The target was a histidine kinase from Flavobacterium: MKTKGDIIIVEDDPDDWEVLLDVFDQVMDEHKYENRVIIFEDSTMVVDYLNECKADPFIIISDINMPFMNGYELQEKIHKDPLLGNKGTPYILMSTDNSTTNFFDNAAKSVQGYFNKPVDIDDYKVLITNLLSYWKKNLLPS

The starting binder was a nanobody, numbered sequentially along its chain: DVQLQESGGGLVQAGGSLRLSCAASGSIDDFTVLGWWRQAPGKEREFVARINILRGIYLADSVKGRFTISIDSAENTLALQMNRLKPEDTAVYYCFAYENRKYWGQGTQVTVSS

A model of the two together, with the target as the first chain:
Amino acid sequence: MKTKGDIIIVEDDPDDWEVLLDVFDQVMDEHKYENRVIIFEDSTMVVDYLNECKADPFIIISDINMPFMNGYELQEKIHKDPLLGNKGTPYILMSTDNSTTNFFDNAAKSVQGYFNKPVDIDDYKVLITNLLSYWKKNLLPS
Amino acid sequence: DVQLQESGGGLVQAGGSLRLSCAASGSIDDFTVLGWWRQAPGKEREFVARINILRGIYLADSVKGRFTISIDSAENTLALQMNRLKPEDTAVYYCFAYENRKYWGQGTQVTVSS
Repeated sequence: MKTKGDIIIVEDDPDDWEVLLDVFDQVMDEHKYENRVIIFEDSTMVVDYLNECKADPFIIISDINMPFMNGYELQEKIHKDPLLGNKGTPYILMSTDNSTTNFFDNAAKSVQGYFNKPVDIDDYKVLITNLLSYWKKNLLPS
Repeated sequence: DVQLQESGGGLVQAGGSLRLSCAASGSIDDFTVLGWWRQAPGKEREFVARINILRGIYLADSVKGRFTISIDSAENTLALQMNRLKPEDTAVYYCFAYENRKYWGQGTQVTVSS
């Protein structure tokens, strides 16, 4: 079964990148989702790639702490972009810090989720399953 | 279904070079991640190199400066150039492709004699 749009993941840490790849491989297979999964190791390239019409984002899931452009800065850049900002694509932040203080101090407008990275791969699968299931059922315009 | 076939493995002396190649049954340009993983006897499979849809390249620290990953779209192949090989590079090397699920090749043996 194929549904709308590409799943965009922004993750520069190679250990976390490989965990996410395993999580998505299992979740996509279990639910028969056919969305492409595009992982960016360099957050600075995301906006240009999306604007070249090479992807139609369904959801963006980004780490916070990244070199050169962190997850808050990336969200702000997407939000202010003339084309991408109007699409209403969900933007989800993933944190290794379990405090919400950093979120409230730094969050740009229109962040749709803020989650701690699960330690256990099974918990990560549950989180990703819930995120994808929710947004696939969401009736908001795209 | 996607099929991946590695070639170019073999026996080489330490300090030597090998070039691995991976042919895909579908268009190699359709994958969002392409790469090489390896597995030594009794060890878990480990990451070596990957190239993403933007042609961004990531290499494991243990192979940086020695290995190069590339795509030849005209020949529809993924390549791994391995230089200055060490005995610890001895492993079965697997071609990897991803779009929404993982695809693995059958593997090719690389043996580096000391």

All structures, and every verdict on whether an edit helped or hurt binding, were computed rather than measured.

The first trial was L54S/Y98K, which one would expect to bind far more weakly than the starting design. Binder L54 had rested against target F40 and Y49, and binder Y98 against target L21 and V37. No reliable pose remained, probably because both hydrophobic patches lost their partners at once.

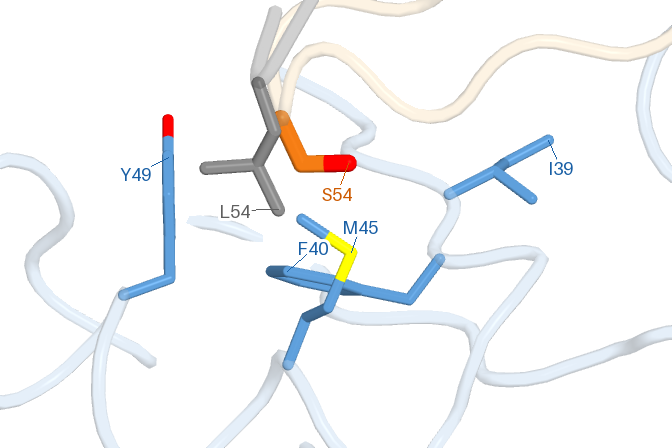
L54S near target F40, M45 and Y49, with the old side chain gray, the new one orange and target residues blue. The close-ups each come from a single predicted structure, whose polar contacts are dashed; a bond that most other predictions lack is treated as absent in the text.

Versus the starting design, R101W was predicted to bind far worse. Binder R101 had formed a salt bridge with target D29, and with tryptophan there the nanobody could not be placed with confidence. Either the lost charge or the added bulk may have been responsible.

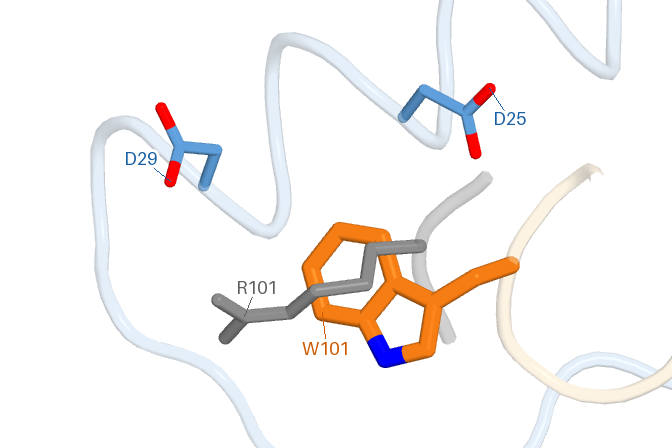
R101W beside target D25 and D29.

Modelling suggested that Y58H/E99I enhanced recognition of the target. Binder H58 grazed target E41, where tyrosine had made no lasting contact. Binder I99, like the glutamate, lay against target R36 and hydrogen-bonded to V37 backbone to backbone, so neither contact needed an acid. Nearby, binder N100 gained a hydrogen bond to the target's Y33 backbone. Both edits were carried forward.

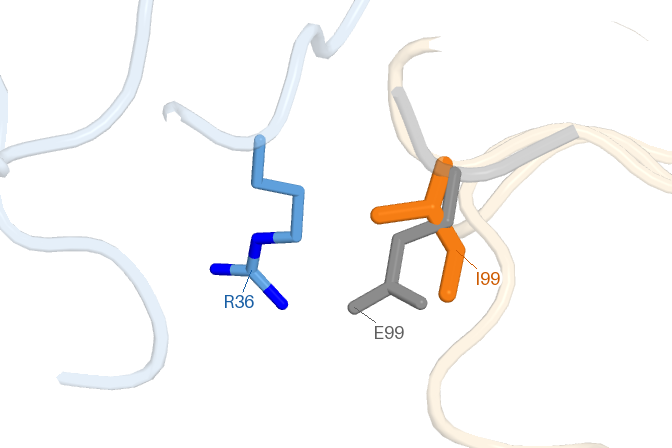
E99I next to target R36.

The computed outcome for I53P/N100R, against the best design so far, was a large loss. Binder I53 had touched target Y49, and binder N100 had bonded to the target's Y33 backbone. No convincing complex emerged; proline may have distorted CDR2, or arginine may have fitted poorly in the asparagine's place.

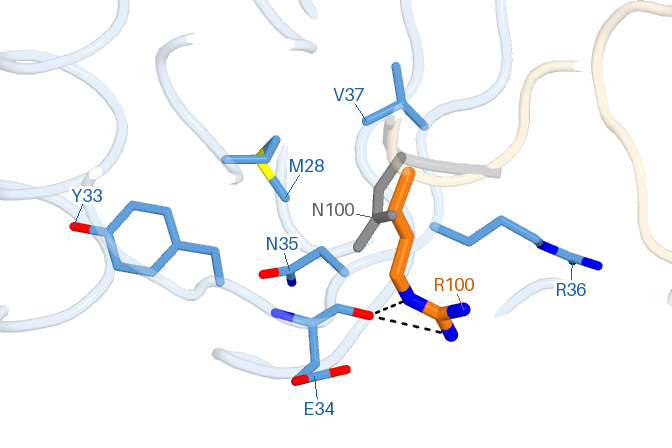
N100R among target M28, Y33, E34 and N35.

After N52T/L54V, the modelled interface was plausibly more stable. Binder residue 52 traded a marginal contact with target E41 for packing against W17, which suits threonine's methyl group. The smaller binder V54 kept target F40 and Y49 but released M45. Binder I53 shifted from target Y49 to I38, and binder N100 added bonds to the target backbone at E34 and N35. Both edits were kept.

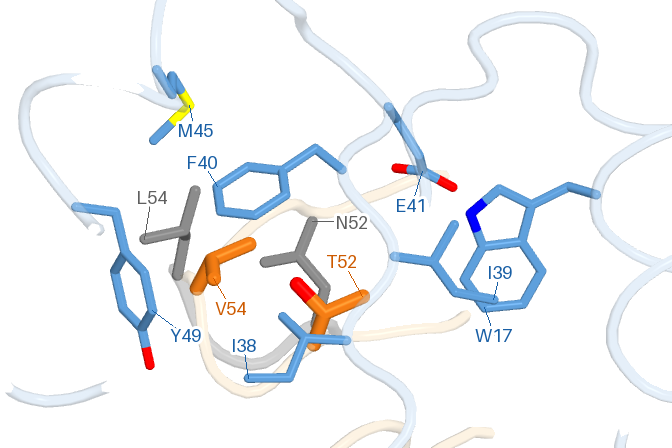
N52T/L54V with target W17, F40, E41, M45 and Y49.

Relative to that new best design, G56I/N100I seemed in the prediction to strongly disfavor complex formation. Binder I56 gained packing against target E41 and M45. Binder I100, however, merely leaned on target E34, whereas the asparagine had touched M28 and hydrogen-bonded to the backbone of Y33, E34 and N35. Losing that amide was a likely cost, though it was not tested alone.

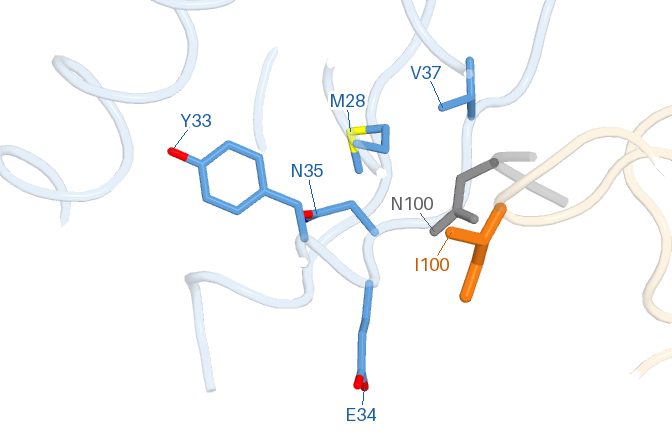
N100I facing target M28, Y33, E34 and N35.

One would expect R50Q/G56R to bind more weakly than the best design so far. Binder R50 had lain against target W17 and paired with E41, while glutamine only brushed W17. Binder R56 made salt bridges to target E41 and D42, but moving the positive charge there apparently did not compensate.

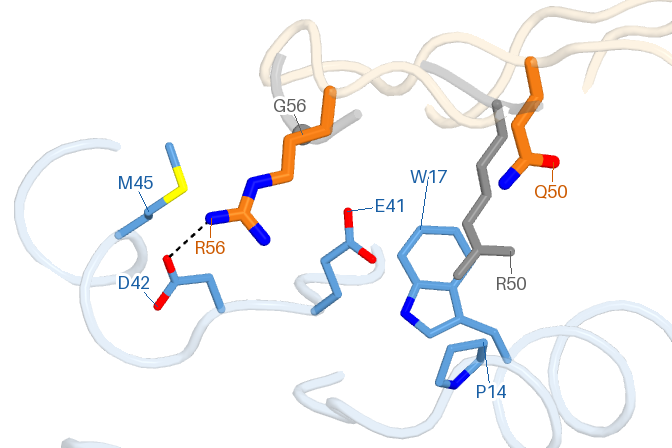
R50Q/G56R with target W17, E41 and D42.

Versus the best design so far, F96K/Y98L was predicted to bind far worse. Both binder rings had covered target L21, with Y98 also reaching target V37. The lysine found no stable partner and the leucine scarcely reached either residue, suggesting that this patch needed large nonpolar side chains.

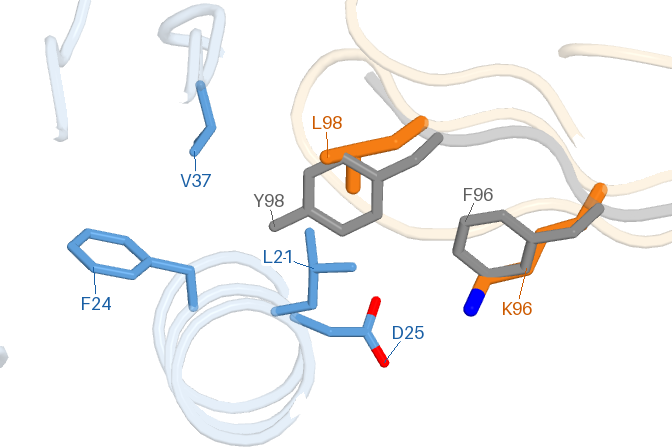
F96K/Y98L around target L21, F24 and V37.

Modelling suggested that Y98F greatly enhanced recognition of the target. Binder F98 packed against target L21 and V37 just as tyrosine had, so the contacts alone did not explain the gain. Perhaps removing the hydroxyl avoided burying a polar group in a greasy site. This edit joined the best design so far.

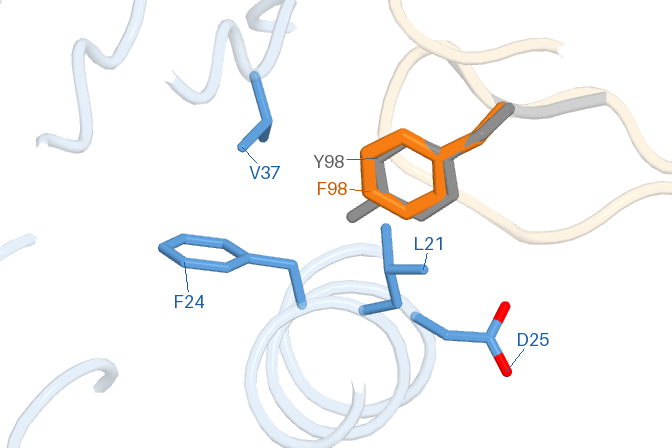
Y98F beside target L21, F24, D25 and V37.

For R50Y/K102Y, the computed outcome against this updated design was a large loss. Binder R50 had formed a salt bridge with target E41, and binder K102 with target D22. The nanobody now adopted a different pose, with its Y50 at target M45 and D48 and its Y102 at target F40, E41 and M45. Those contacts therefore reflected a rearranged complex and said little about fit at the original sites.

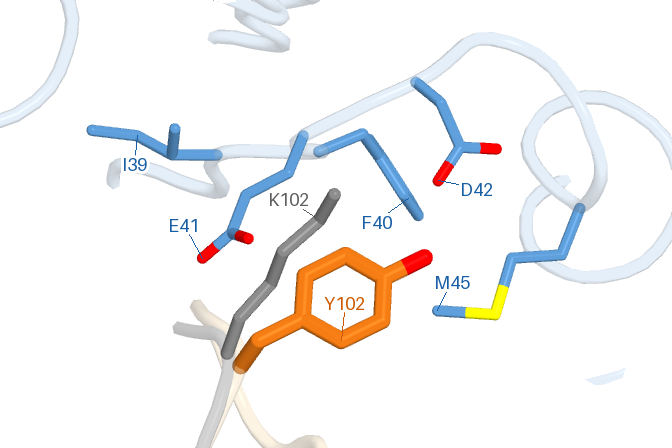
K102Y near target F40, E41 and M45, with the old binder superimposed on the new pose.

After G56K, the modelled interface was plausibly less stable than in the best design so far. Where the binder's glycine had skimmed target E41, lysine formed a salt bridge with D42. But binder T52 came off target W17 and binder H58 off target P14, so the side chain may have unsettled CDR2.

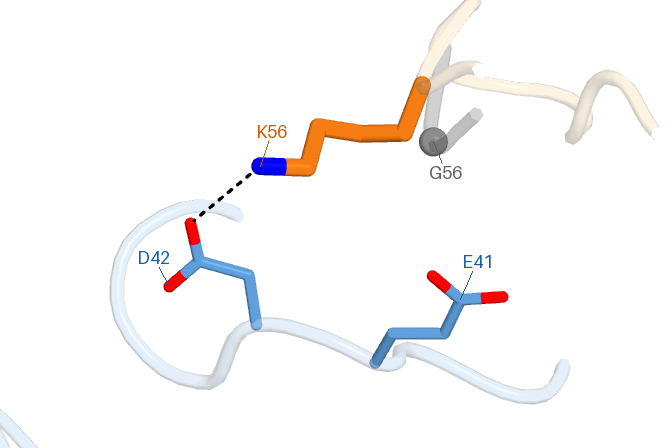
G56K next to target E41 and D42.

Relative to the best design so far, G56N/F98R was predicted to strongly disfavor complex formation. Binder N56 settled against target E41, and binder R98 stayed on target L21 while forming salt bridges with D22 and D25. Meanwhile binder V33, R50 and F96 lost their respective contacts with target W17, E41 and L21. The new charge pairs seemed a poor exchange for the phenyl ring and these surrounding interactions.

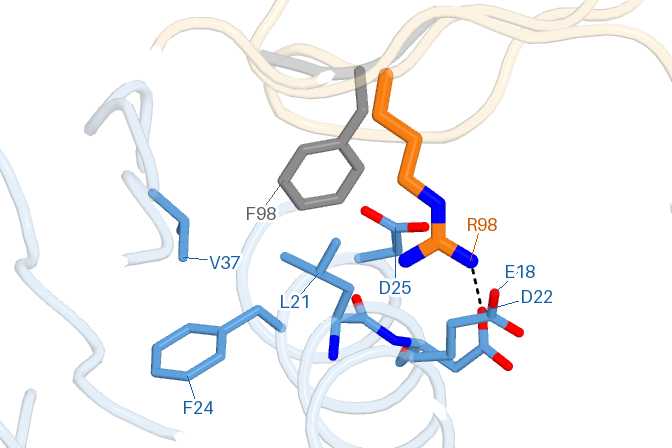
F98R among target L21, D22, D25 and V37.

One would expect K102E to bind about as tightly as the best design so far. Binder K102 had packed along target L21, D22 and D25, with a salt bridge to D22. Glutamate put like charge beside both aspartates, yet retained the packing and its backbone hydrogen bond to D25. Those may have mattered more than charge. The edit was not kept.

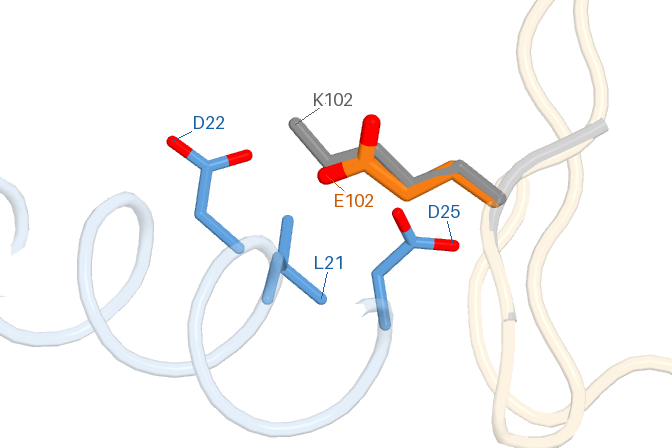
K102E alongside target L21, D22 and D25.

I99W/N100Y was predicted to bind worse than the best design so far. Binder W99 preserved the backbone pairing with target V37 but lost the packing against R36. Binder Y100 touched target M28 and E34 without the asparagine's bonds to the Y33 and N35 backbone. Either loss could have accounted for the result.

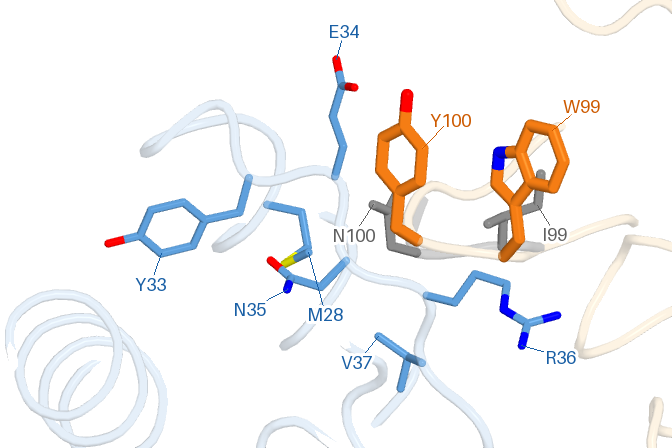
I99W/N100Y with target M28 and the stretch from Y33 to V37.

Modelling suggested that F98L/R101E severely hindered recognition compared with the best design so far. It removed the binder's ring from target L21 and V37 and reversed the charge that had paired with target D29. No dependable pose was found, leaving the two effects unresolved.

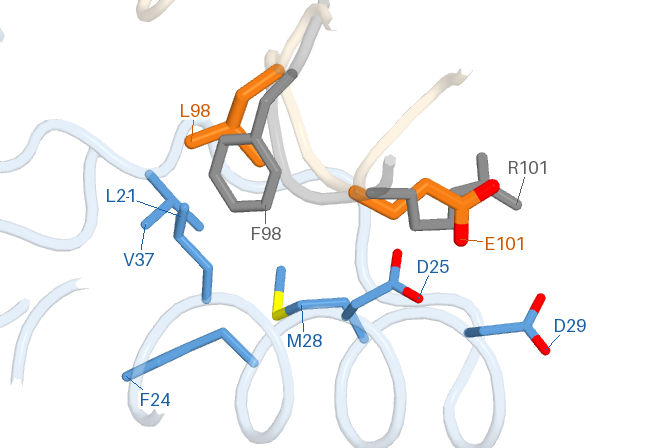
F98L/R101E near target L21, D25, D29 and V37.

The computed outcome for V54M, against the best design so far, was a loss. The binder's methionine kept target F40 and Y49 and added M45, much like the original leucine. Over in CDR3, binder N100 lost its hold on target M28 and the N35 backbone, hinting that the longer side chain altered how the nanobody sat.

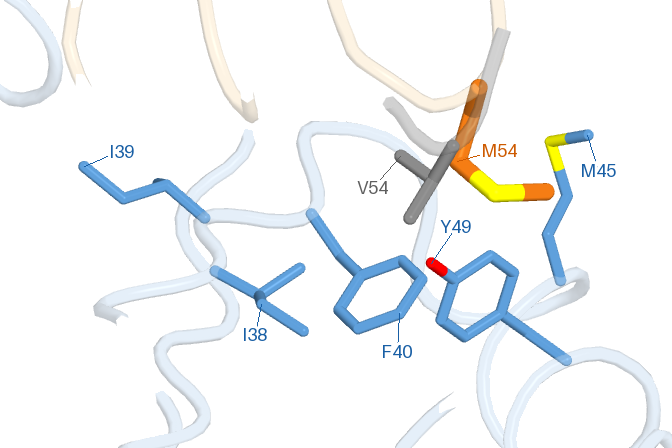
V54M beside target F40, M45 and Y49.

After H58R, the modelled interface was plausibly as stable as in the best design so far. Binder R58 retained histidine's packing against target P14 and added a salt bridge to E41. This brought no evident benefit, perhaps because binder R50 already paired with that acid, and histidine stayed.

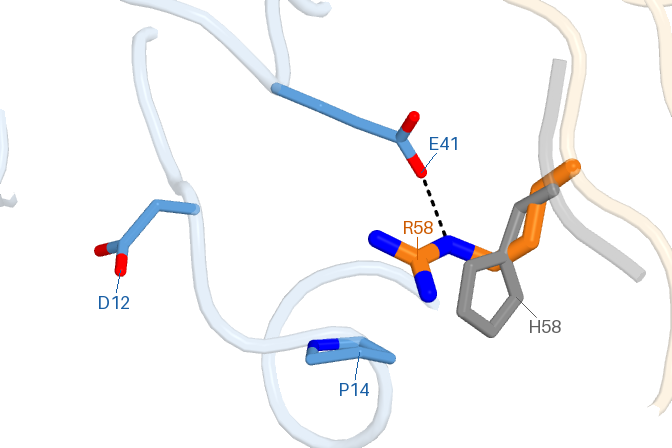
H58R with target D12, P14 and E41.

The best design overall carried N52T/L54V/Y58H/Y98F/E99I and was predicted, with a confidently modelled interface, to bind far better than the start: DVQLQESGGGLVQAGGSLRLSCAASGSIDDFTVLGWWRQAPGKEREFVARITIVRGIHLADSVKGRFTISIDSAENTLALQMNRLKPEDTAVYYCFAFINRKYWGQGTQVTVSS

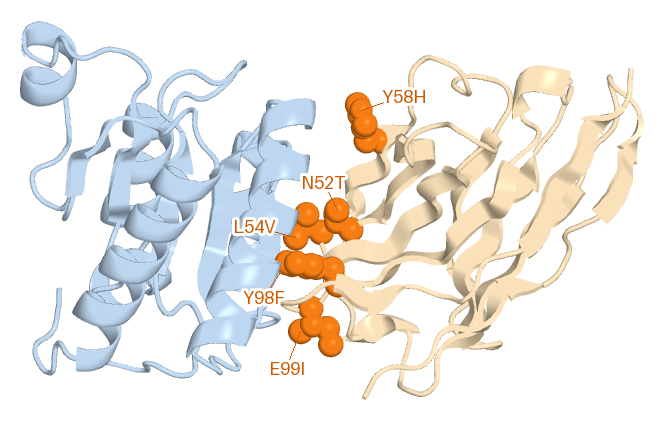
The final complex, with the target pale blue, the binder pale orange and side chains that differ from the start as orange spheres.

For this target, the predictions favored a CDR3 with phenylalanines at 96 and 98 covering target L21, the latter also reaching V37. Phenylalanine over tyrosine at 98 was the only gain traceable to a single edit. They also favored binder T32 and I99 bonding to the target's V37 backbone, asparagine at 100 bonding to the neighboring target loop, and arginine at 101 facing target D29. Target W17 was best met by binder V33, R50 and T52, with R50 also pairing with target E41, while a compact valine at binder position 54 suited target F40 and Y49.

Binder positions 58 and 102 each tolerated a change of charge. The predictions argued against replacing binder G56, lengthening residue 54, or giving up R50, the ring at 98, N100 or R101, although several of these were tested only in paired edits. Extra salt bridges to the target's acidic surface never yielded a predicted gain.